# Substitutions in a minibinder for DNA polymerase III subunit beta

The target was DNA polymerase III subunit beta from Alphaproteobacteria.

Target sequence, possibly a single domain: MKAEEAIAVLRRNRALLESRGIRHAALFGSVARGEADEASDLDILIEFEPGAHVDLFTYAGVKQAVADLFSGRVDVVNKAALKEHLRQPVAAEAVYAF

Starting binder: SNISPEQAVKILLKDVPNFSIEQIIQLAIFILKHNLDKKLPDLFEKVAAADPELLEKVKKEEKEYIKRRKEENQ

A model of the two together, with the target as the first chain:
């Protein structure tokens, strides 16, 4: 799937994702860099509303809701859970849908 | 949520390398609470690969939860 298509899907579903507590959603990884092949996952970065208390069950449901928007393999990552050495590289390549 | 506890565990196991000890313990307890004990070997394997000392803490919390659960059911 191309980055433009994935961004359009995320934007089209913004209200749903915001209702689940997502403030921002972006692409990162090989699709965002234009380097994706058939084996590449679609990497999606999400950011929750400030101060949101997201327990593990709610988090799992949110990840599934985002993944369900796409037909292929999707990896959904919480921005707040990024390891420190990944924060700047991911931020530099992120393509925000909203 | 619209997902089952088993689906939730499947999803969360992929993120274990990024979890804090508290989150890993919460996941272990969630597995036990929902009678998904067959998933514990997968959790222990992922924890052991990341940090063997963490595995011991997780197993201790599992045993304590099982003990408390038995006392409450008696």
């Amino acid at each position: 799937m191309k980055a433009e298509e994935a961004i359009a899907v995320l934007r089209r579903n913004r209200a749903l994702l915001e209702s689940r507590g997502i403030r921002h959603a972006a692409l990162f990884g090989s699709v965002a860099r234009g380097e994706a092949d058939e084996a590449s996952d679609l990497d999606i970065l999400i950011e929750f509303e400030p101060g949101a208390h997201v327990d593990l069950f709610t988090y799992a449901g949110v990840k599934q809701a985002v993944a369900d928007l796409f037909s292929g393999r999707v990896d959904v990552v919480n921005k707040a859970a990024l390891k420190e050495h990944l924060r700047q590289p991911v931020a530099a390549e992120a393509v925000y849908a909203f | 949520s619209n997902i089952s506890p088993e689906q939730a565990v499947k999803i969360l196991l992929k993120d274990v390398p990024n979890f804090s000890i508290e989150q890993i313990i919460q996941l272990a307890i969630f597995i036990l609470k929902h009678n998904l004990d067959k998933k514990l070997p997968d959790l222990f394997e992922k924890v052991a690969a990341a940090d063997p000392e963490l595995l011991e803490k997780v197993k201790k919390e599992e045993k304590e939860y099982i003990k408390r659960r038995k006392e409450e059911n008696q």

All structures and binding changes were computed rather than measured, with outcomes reflecting how a structure prediction model rated each interface.

## 1. Positions 3, 12 and 17

The first variant changed the binder's I to V at position 3, L to R at position 12 and P to E at position 17. I3 had rested against target A60, G61 and Q64, L12 against target L56 and A60, and P17 had grazed target K83.

The result was a predicted loss, with no reliable placement of the binder. Arginine may have brought charge into a nonpolar contact, though its effect was not isolated.

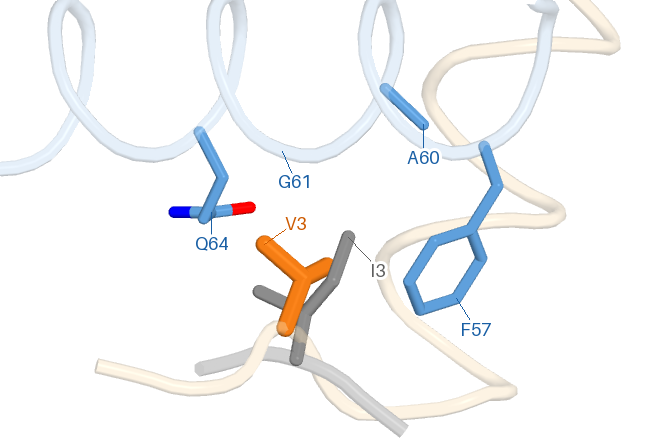
I to V at position 3, overlaid on the earlier pose, with the old side chain gray, the new one orange and target F57, A60, G61 and Q64 blue. Dashes in these pictures mark polar contacts in a single prediction; some don't hold up in repeat predictions, and the text doesn't count them.

## 2. Positions 19, 27 and 30

Next came F to I at position 19, L to D at position 27 and F to W at position 30. Binder F19 had packed against target L56, which L27 only brushed, while F30 met target F57.

This variant underperformed in silico, and its pose was uncertain. A carboxylate near leucine was one plausible cause, and the reshaped hydrophobic side chains another.

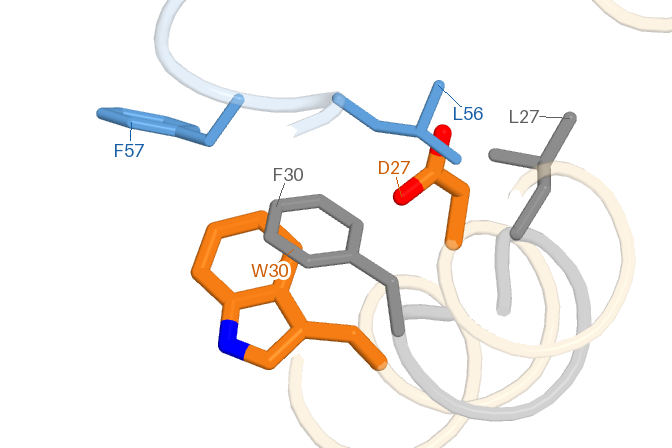
F to W at position 30 and L to D at position 27, overlaid on the earlier pose beside target L56 and F57.

## 3. Position 8

The substitution A to D at position 8 replaced a first-helix residue lying against target F57.

The modelled interface deteriorated, leaving no dependable pose. Aspartate probably paid a price for shedding water beside a ring that could not balance its charge.

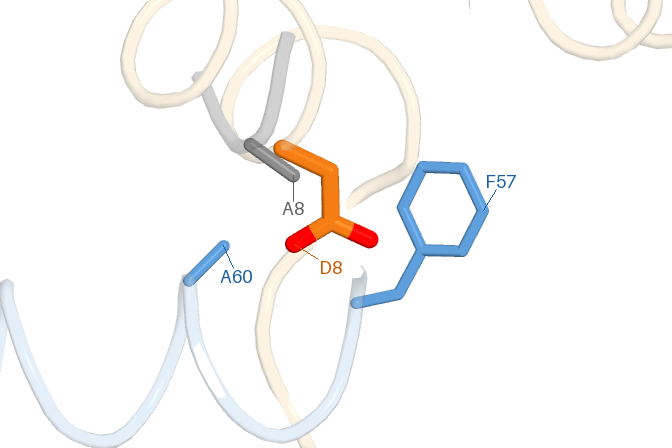
A to D at position 8, with target F57 and A60.

## 4. Position 19

Changing F to Y at position 19 added a hydroxyl to the binder loop residue that contacted target L56.

The variant was inferior by the score and could not be placed with confidence. The hydroxyl may have lacked room or a polar partner.

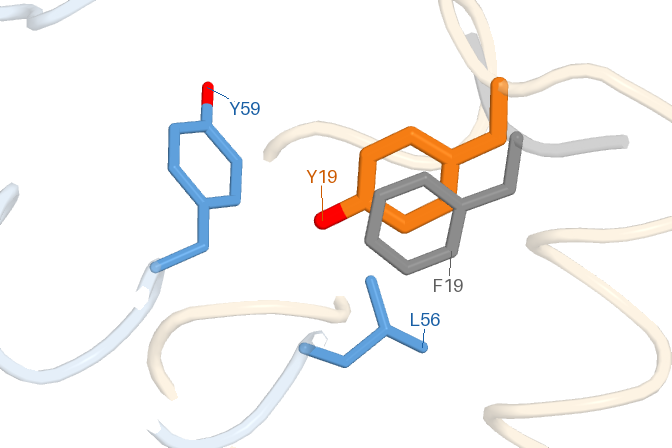
F to Y at position 19, with target L56 and Y59.

## 5. Positions 12, 15 and 18

The first helix received L to Y at position 12, D to S at position 15 and N to I at position 18. L12 had touched target L56 and A60, and N18 had skimmed target A81 and K83. D15 had formed a hydrogen bond with target Y59 and a salt bridge with target K63.

A predicted loss followed, without a clear binding arrangement. Serine could not preserve the salt bridge, but either accompanying change might also have contributed.

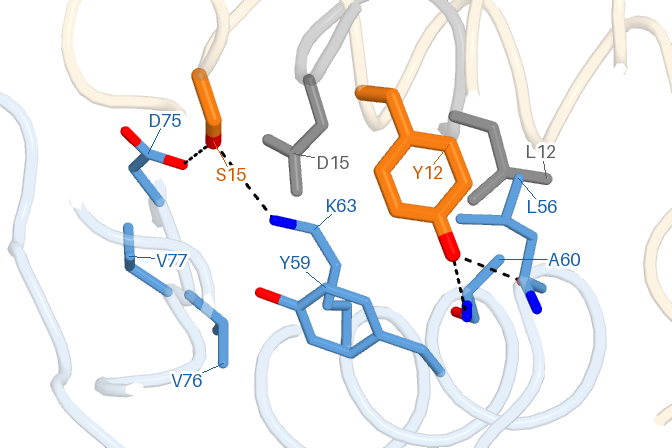
L to Y at position 12 and D to S at position 15, with target L56, Y59, A60 and K63.

## 6. Positions 11 and 15

This variant paired I to P at position 11 with D to V at position 15. Binder I11 had leaned on target A60, K63 and Q64, a helical turn from D15 and its bonds to target Y59 and K63.

It underperformed in silico and gave no trustworthy pose. Proline tends to disrupt helices and valine cannot replace aspartate's polar bonds, so either could have been responsible.

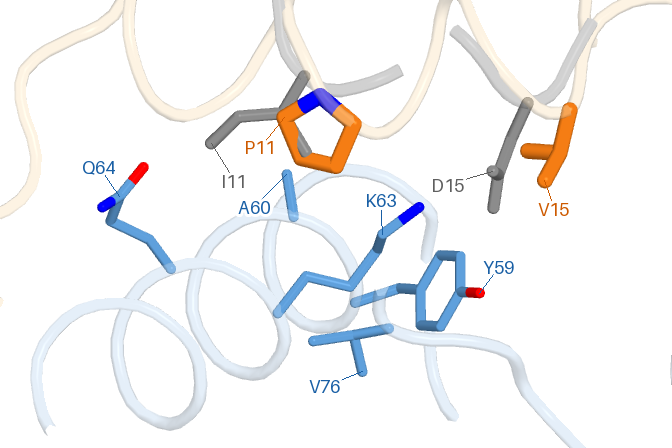
I to P at position 11 and D to V at position 15, overlaid on the earlier pose near target Y59, A60, K63 and Q64.

## 7. Positions 3 and 12

The substitutions were I to T at position 3 and L to M at position 12. Between them, the old side chains had covered target L56, A60, G61 and Q64.

The modelled interface deteriorated, and the new contacts were unresolved. Threonine's polarity or methionine's flexibility may have loosened this mostly nonpolar packing.

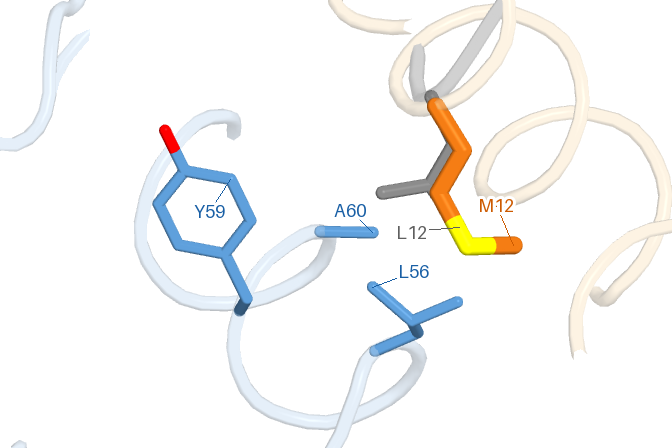
L to M at position 12, overlaid on the earlier pose near target L56, Y59 and A60.

## 8. Position 3

Exchanging I to L at position 3 shifted a branch in the side chain facing target A60, G61 and Q64.

The score was essentially unchanged, so the starting sequence remained the best design so far. Leucine reached the same residues, suggesting that either shape fitted.

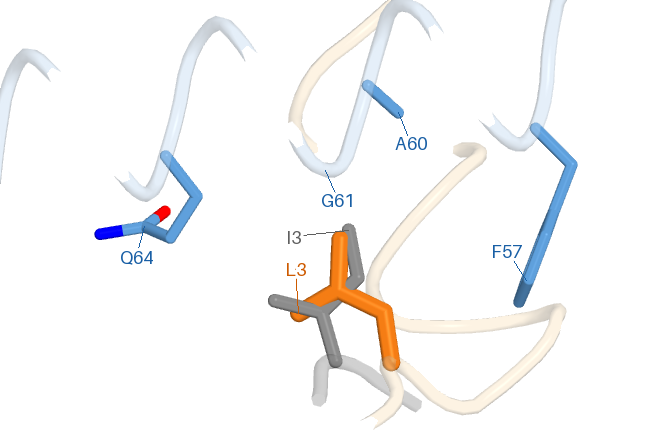
I to L at position 3, with target F57, A60, G61 and Q64.

## 9. Position 23

In the second helix, Q to M at position 23 replaced a residue that had only glancing contact with target L56.

This produced a large predicted gain and was carried forward. M23 settled against target Y59 and A81, which likely suited a flexible nonpolar chain better than an amide. Binder P5 also reached target F57, binder L12 reached target Y59, and binder N18 made a backbone-to-backbone hydrogen bond with target K83. Binder I11 lost target Q64, and binder F19 left target L56.

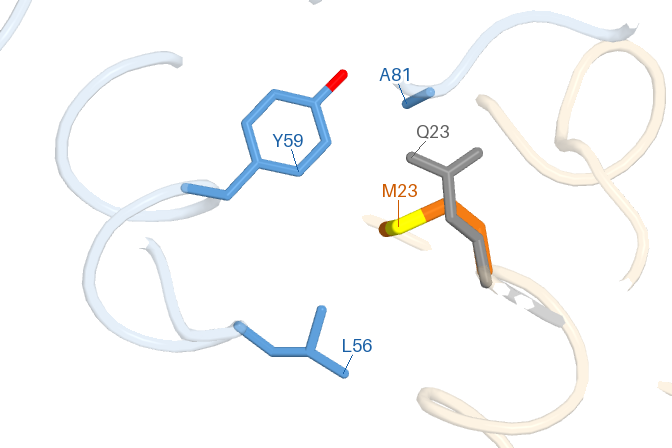
Q to M at position 23, with the old binder overlaid on the new pose near target L56, Y59 and A81.

## 10. Positions 3, 8 and 26

To the M23 design were added I to L at position 3, A to T at position 8 and Q to K at position 26. I3 had contacted target A60, while A8 and Q26 merely brushed target A60 and L56, respectively.

The combination outperformed the best design so far in silico, and all three were kept. T8 packed against target L56, F57 and A60, while L3 and K26 matched their predecessors' contacts. Binder D15 lost its hydrogen bond to target Y59, and binder D51 its salt bridge to target K83. Threonine plausibly filled space without the charge aspartate had brought, but no variant tested it alone.

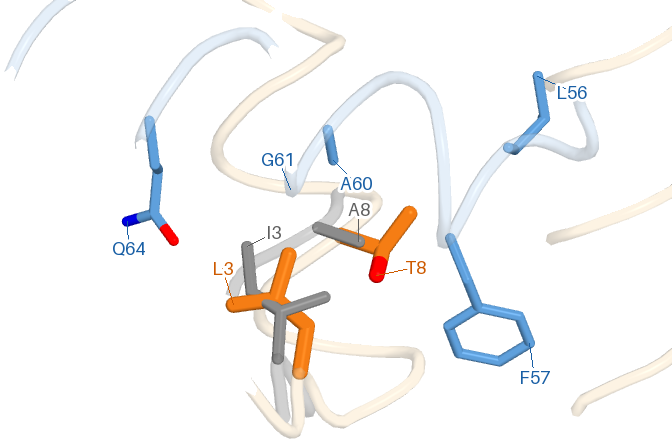
I to L at position 3 and A to T at position 8, with target L56, F57 and A60.

## 11. Positions 4, 15 and 19

This variant carried S to N at position 4, D to M at position 15 and F to N at position 19. S4 had grazed target F57, D15 had paired with target K63 near the like-charged target D75, and F19 now lay against target Y59 and A81.

The modelled interface deteriorated sharply, with no credible pose. Removing both a salt bridge and aromatic packing was a likely cause, though their shares were unknown.

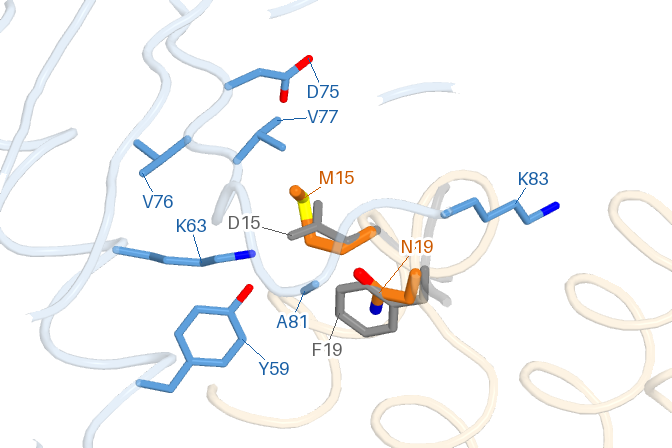
D to M at position 15 and F to N at position 19, with target Y59, K63, D75 and A81.

## 12. Position 11

The substitution I to Y at position 11 altered a helix residue nestled against target A60, K63 and Q64.

It was far inferior by the score, and the binder's placement became uncertain. The ring was probably too bulky for the space between the helices.

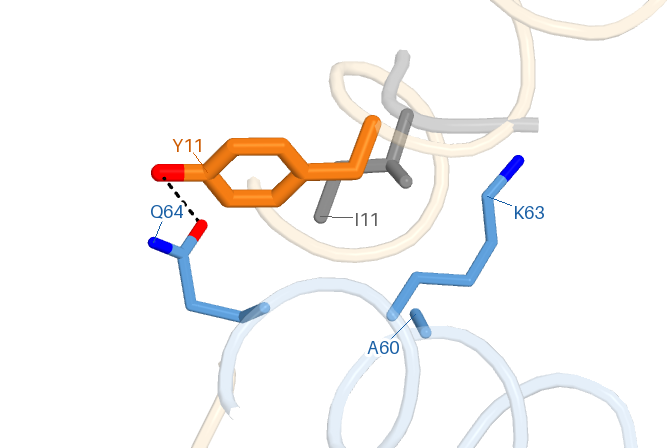
I to Y at position 11, with target A60, K63 and Q64.

## 13. Position 17

With P to N at position 17, the change fell on a residue whose backbone hydrogen-bonded to target K83.

The predicted loss was large. That bond survived and binder D15 regained target Y59, but binder P5, L12 and N18 lost their packing with target F57, K63 and L86, respectively. Proline's rigidity may have held the surrounding interface in register.

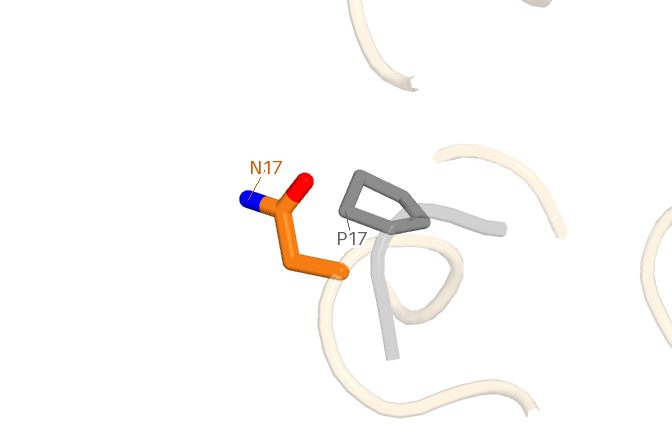
P to N at position 17, with no target residue near enough to draw.

## 14. Position 18

Changing N to D at position 18 put a charge on a residue that touched target L86 and shared a backbone hydrogen bond with target K83.

The variant underperformed heavily in silico. D18 only skimmed target A81 and K83. Despite the nearby lysine, a carboxylate was perhaps harder to bury against leucine than a neutral amide.

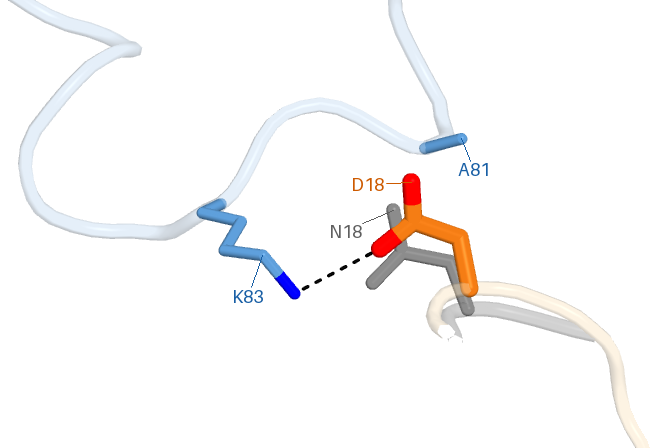
N to D at position 18, with the old binder overlaid on the new pose near target A81 and K83.

## 15. Position 15

The substitution D to E at position 15 lengthened the acidic side chain that paired with target K63 close to target D75.

The result was a predicted loss. Yet E15 kept the salt bridge, hydrogen-bonded to target Y59 and touched target V77, so the contacts did not explain the outcome.

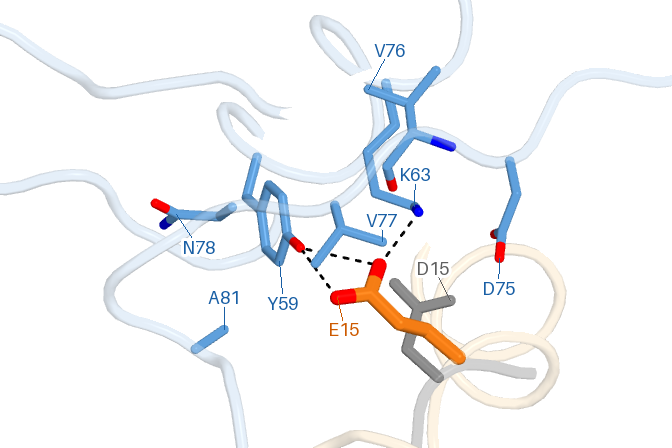
D to E at position 15, with target Y59, K63, D75 and V77.

## 16. Position 15

Here D to F at position 15 exchanged the partner of target K63 for an aromatic ring.

The modelled interface deteriorated greatly, and no reliable pose emerged. Together with the glutamate result, this suggested that both aspartate's charge and its short reach mattered.

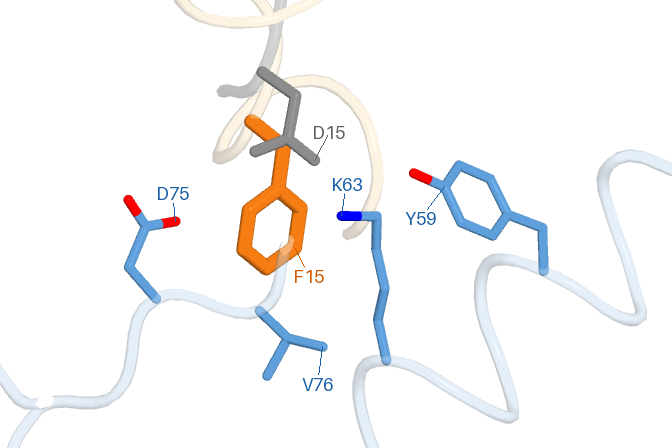
D to F at position 15, with target Y59, K63, D75 and V76.

## 17. Positions 24 and 41

This variant combined I to A at position 24, in the second helix, with P to L at position 41, in the third. Neither old residue had consistently touched the target.

It was superior by the score, and both substitutions were retained. The new residues also lacked steady target contact, but binder D15 recovered its hydrogen bond to target Y59, the backbone of binder F19 bonded to target K83, and binder K26 packed against target L56. One or both changes may have adjusted how the binder's helices sat together.

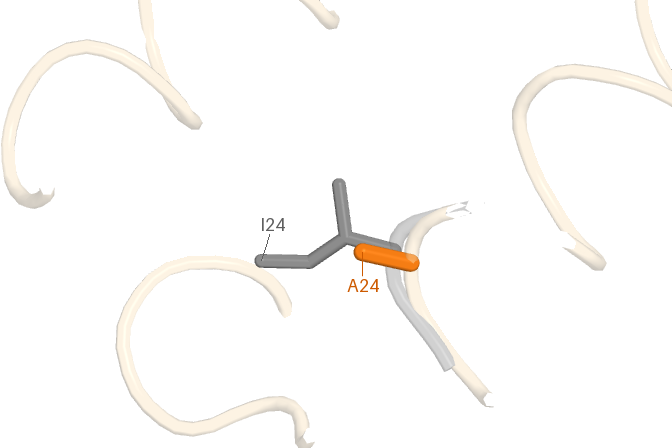
I to A at position 24, with no target residue near enough to draw.

## 18. Positions 23, 27 and 54

The substitutions were M to I at position 23, L to G at position 27 and L to F at position 54. Binder M23 had contacted target Y59 and A81, L27 had rested on target L56, and L54 had brushed target K83.

A large predicted loss followed, with the pose left in doubt. Isoleucine's shorter reach or glycine's missing side chain could have undermined the second helix's packing, although position 54 could not be excluded.

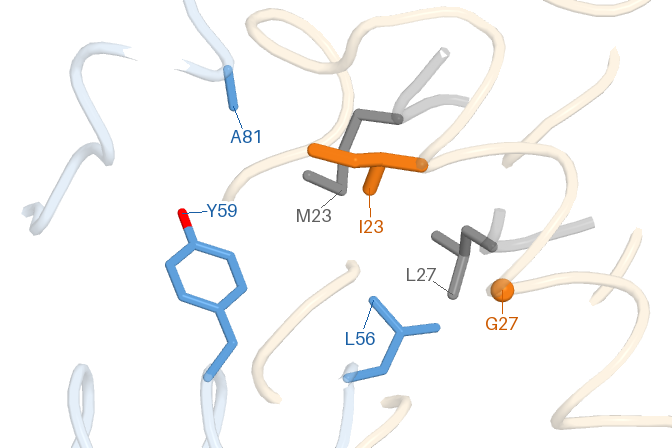
M to I at position 23 and L to G at position 27, with target L56, Y59 and A81.

## What the predictions favored

Variant 17 was the best overall, far superior to the start by the score and with a confidently predicted interface. It carried L3, T8, M23, A24, K26 and L41.

Final sequence: SNLSPEQTVKILLKDVPNFSIEMAIKLAIFILKHNLDKKLLDLFEKVAAADPELLEKVKKEEKEYIKRRKEENQ

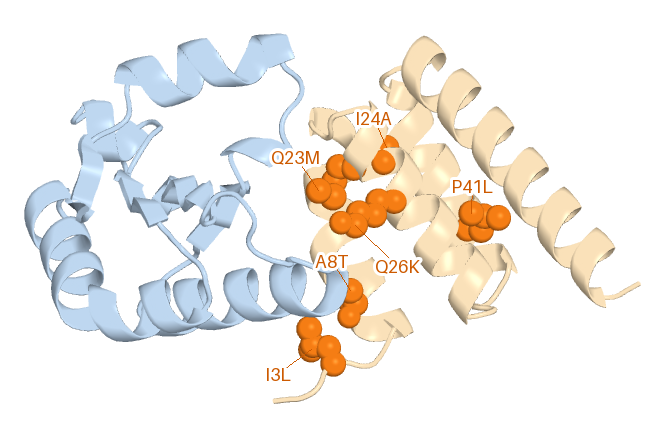
The final complex, with the target pale blue, the binder pale orange and side chains that differ from the start as orange spheres.

The predictions favored largely nonpolar cover over target L56, F57 and A60, supplied by binder L3, P5, T8, I11, L12, L27 and F30. Position 8 suited a small uncharged residue, and position 11 an aliphatic one. Target Y59 and A81 were best met by phenylalanine at binder position 19 and methionine at position 23, the only substitution to give a predicted gain on its own.

The preferred polar contacts came from a short acid at binder position 15, facing target Y59 and K63, and from backbone hydrogen bonds linking binder residues 17 to 20 with target A81 and K83. The predictions favored keeping proline at binder position 17, and avoiding aspartate at positions 8 and 18, tyrosine at positions 11 and 19, and longer or nonpolar side chains at position 15.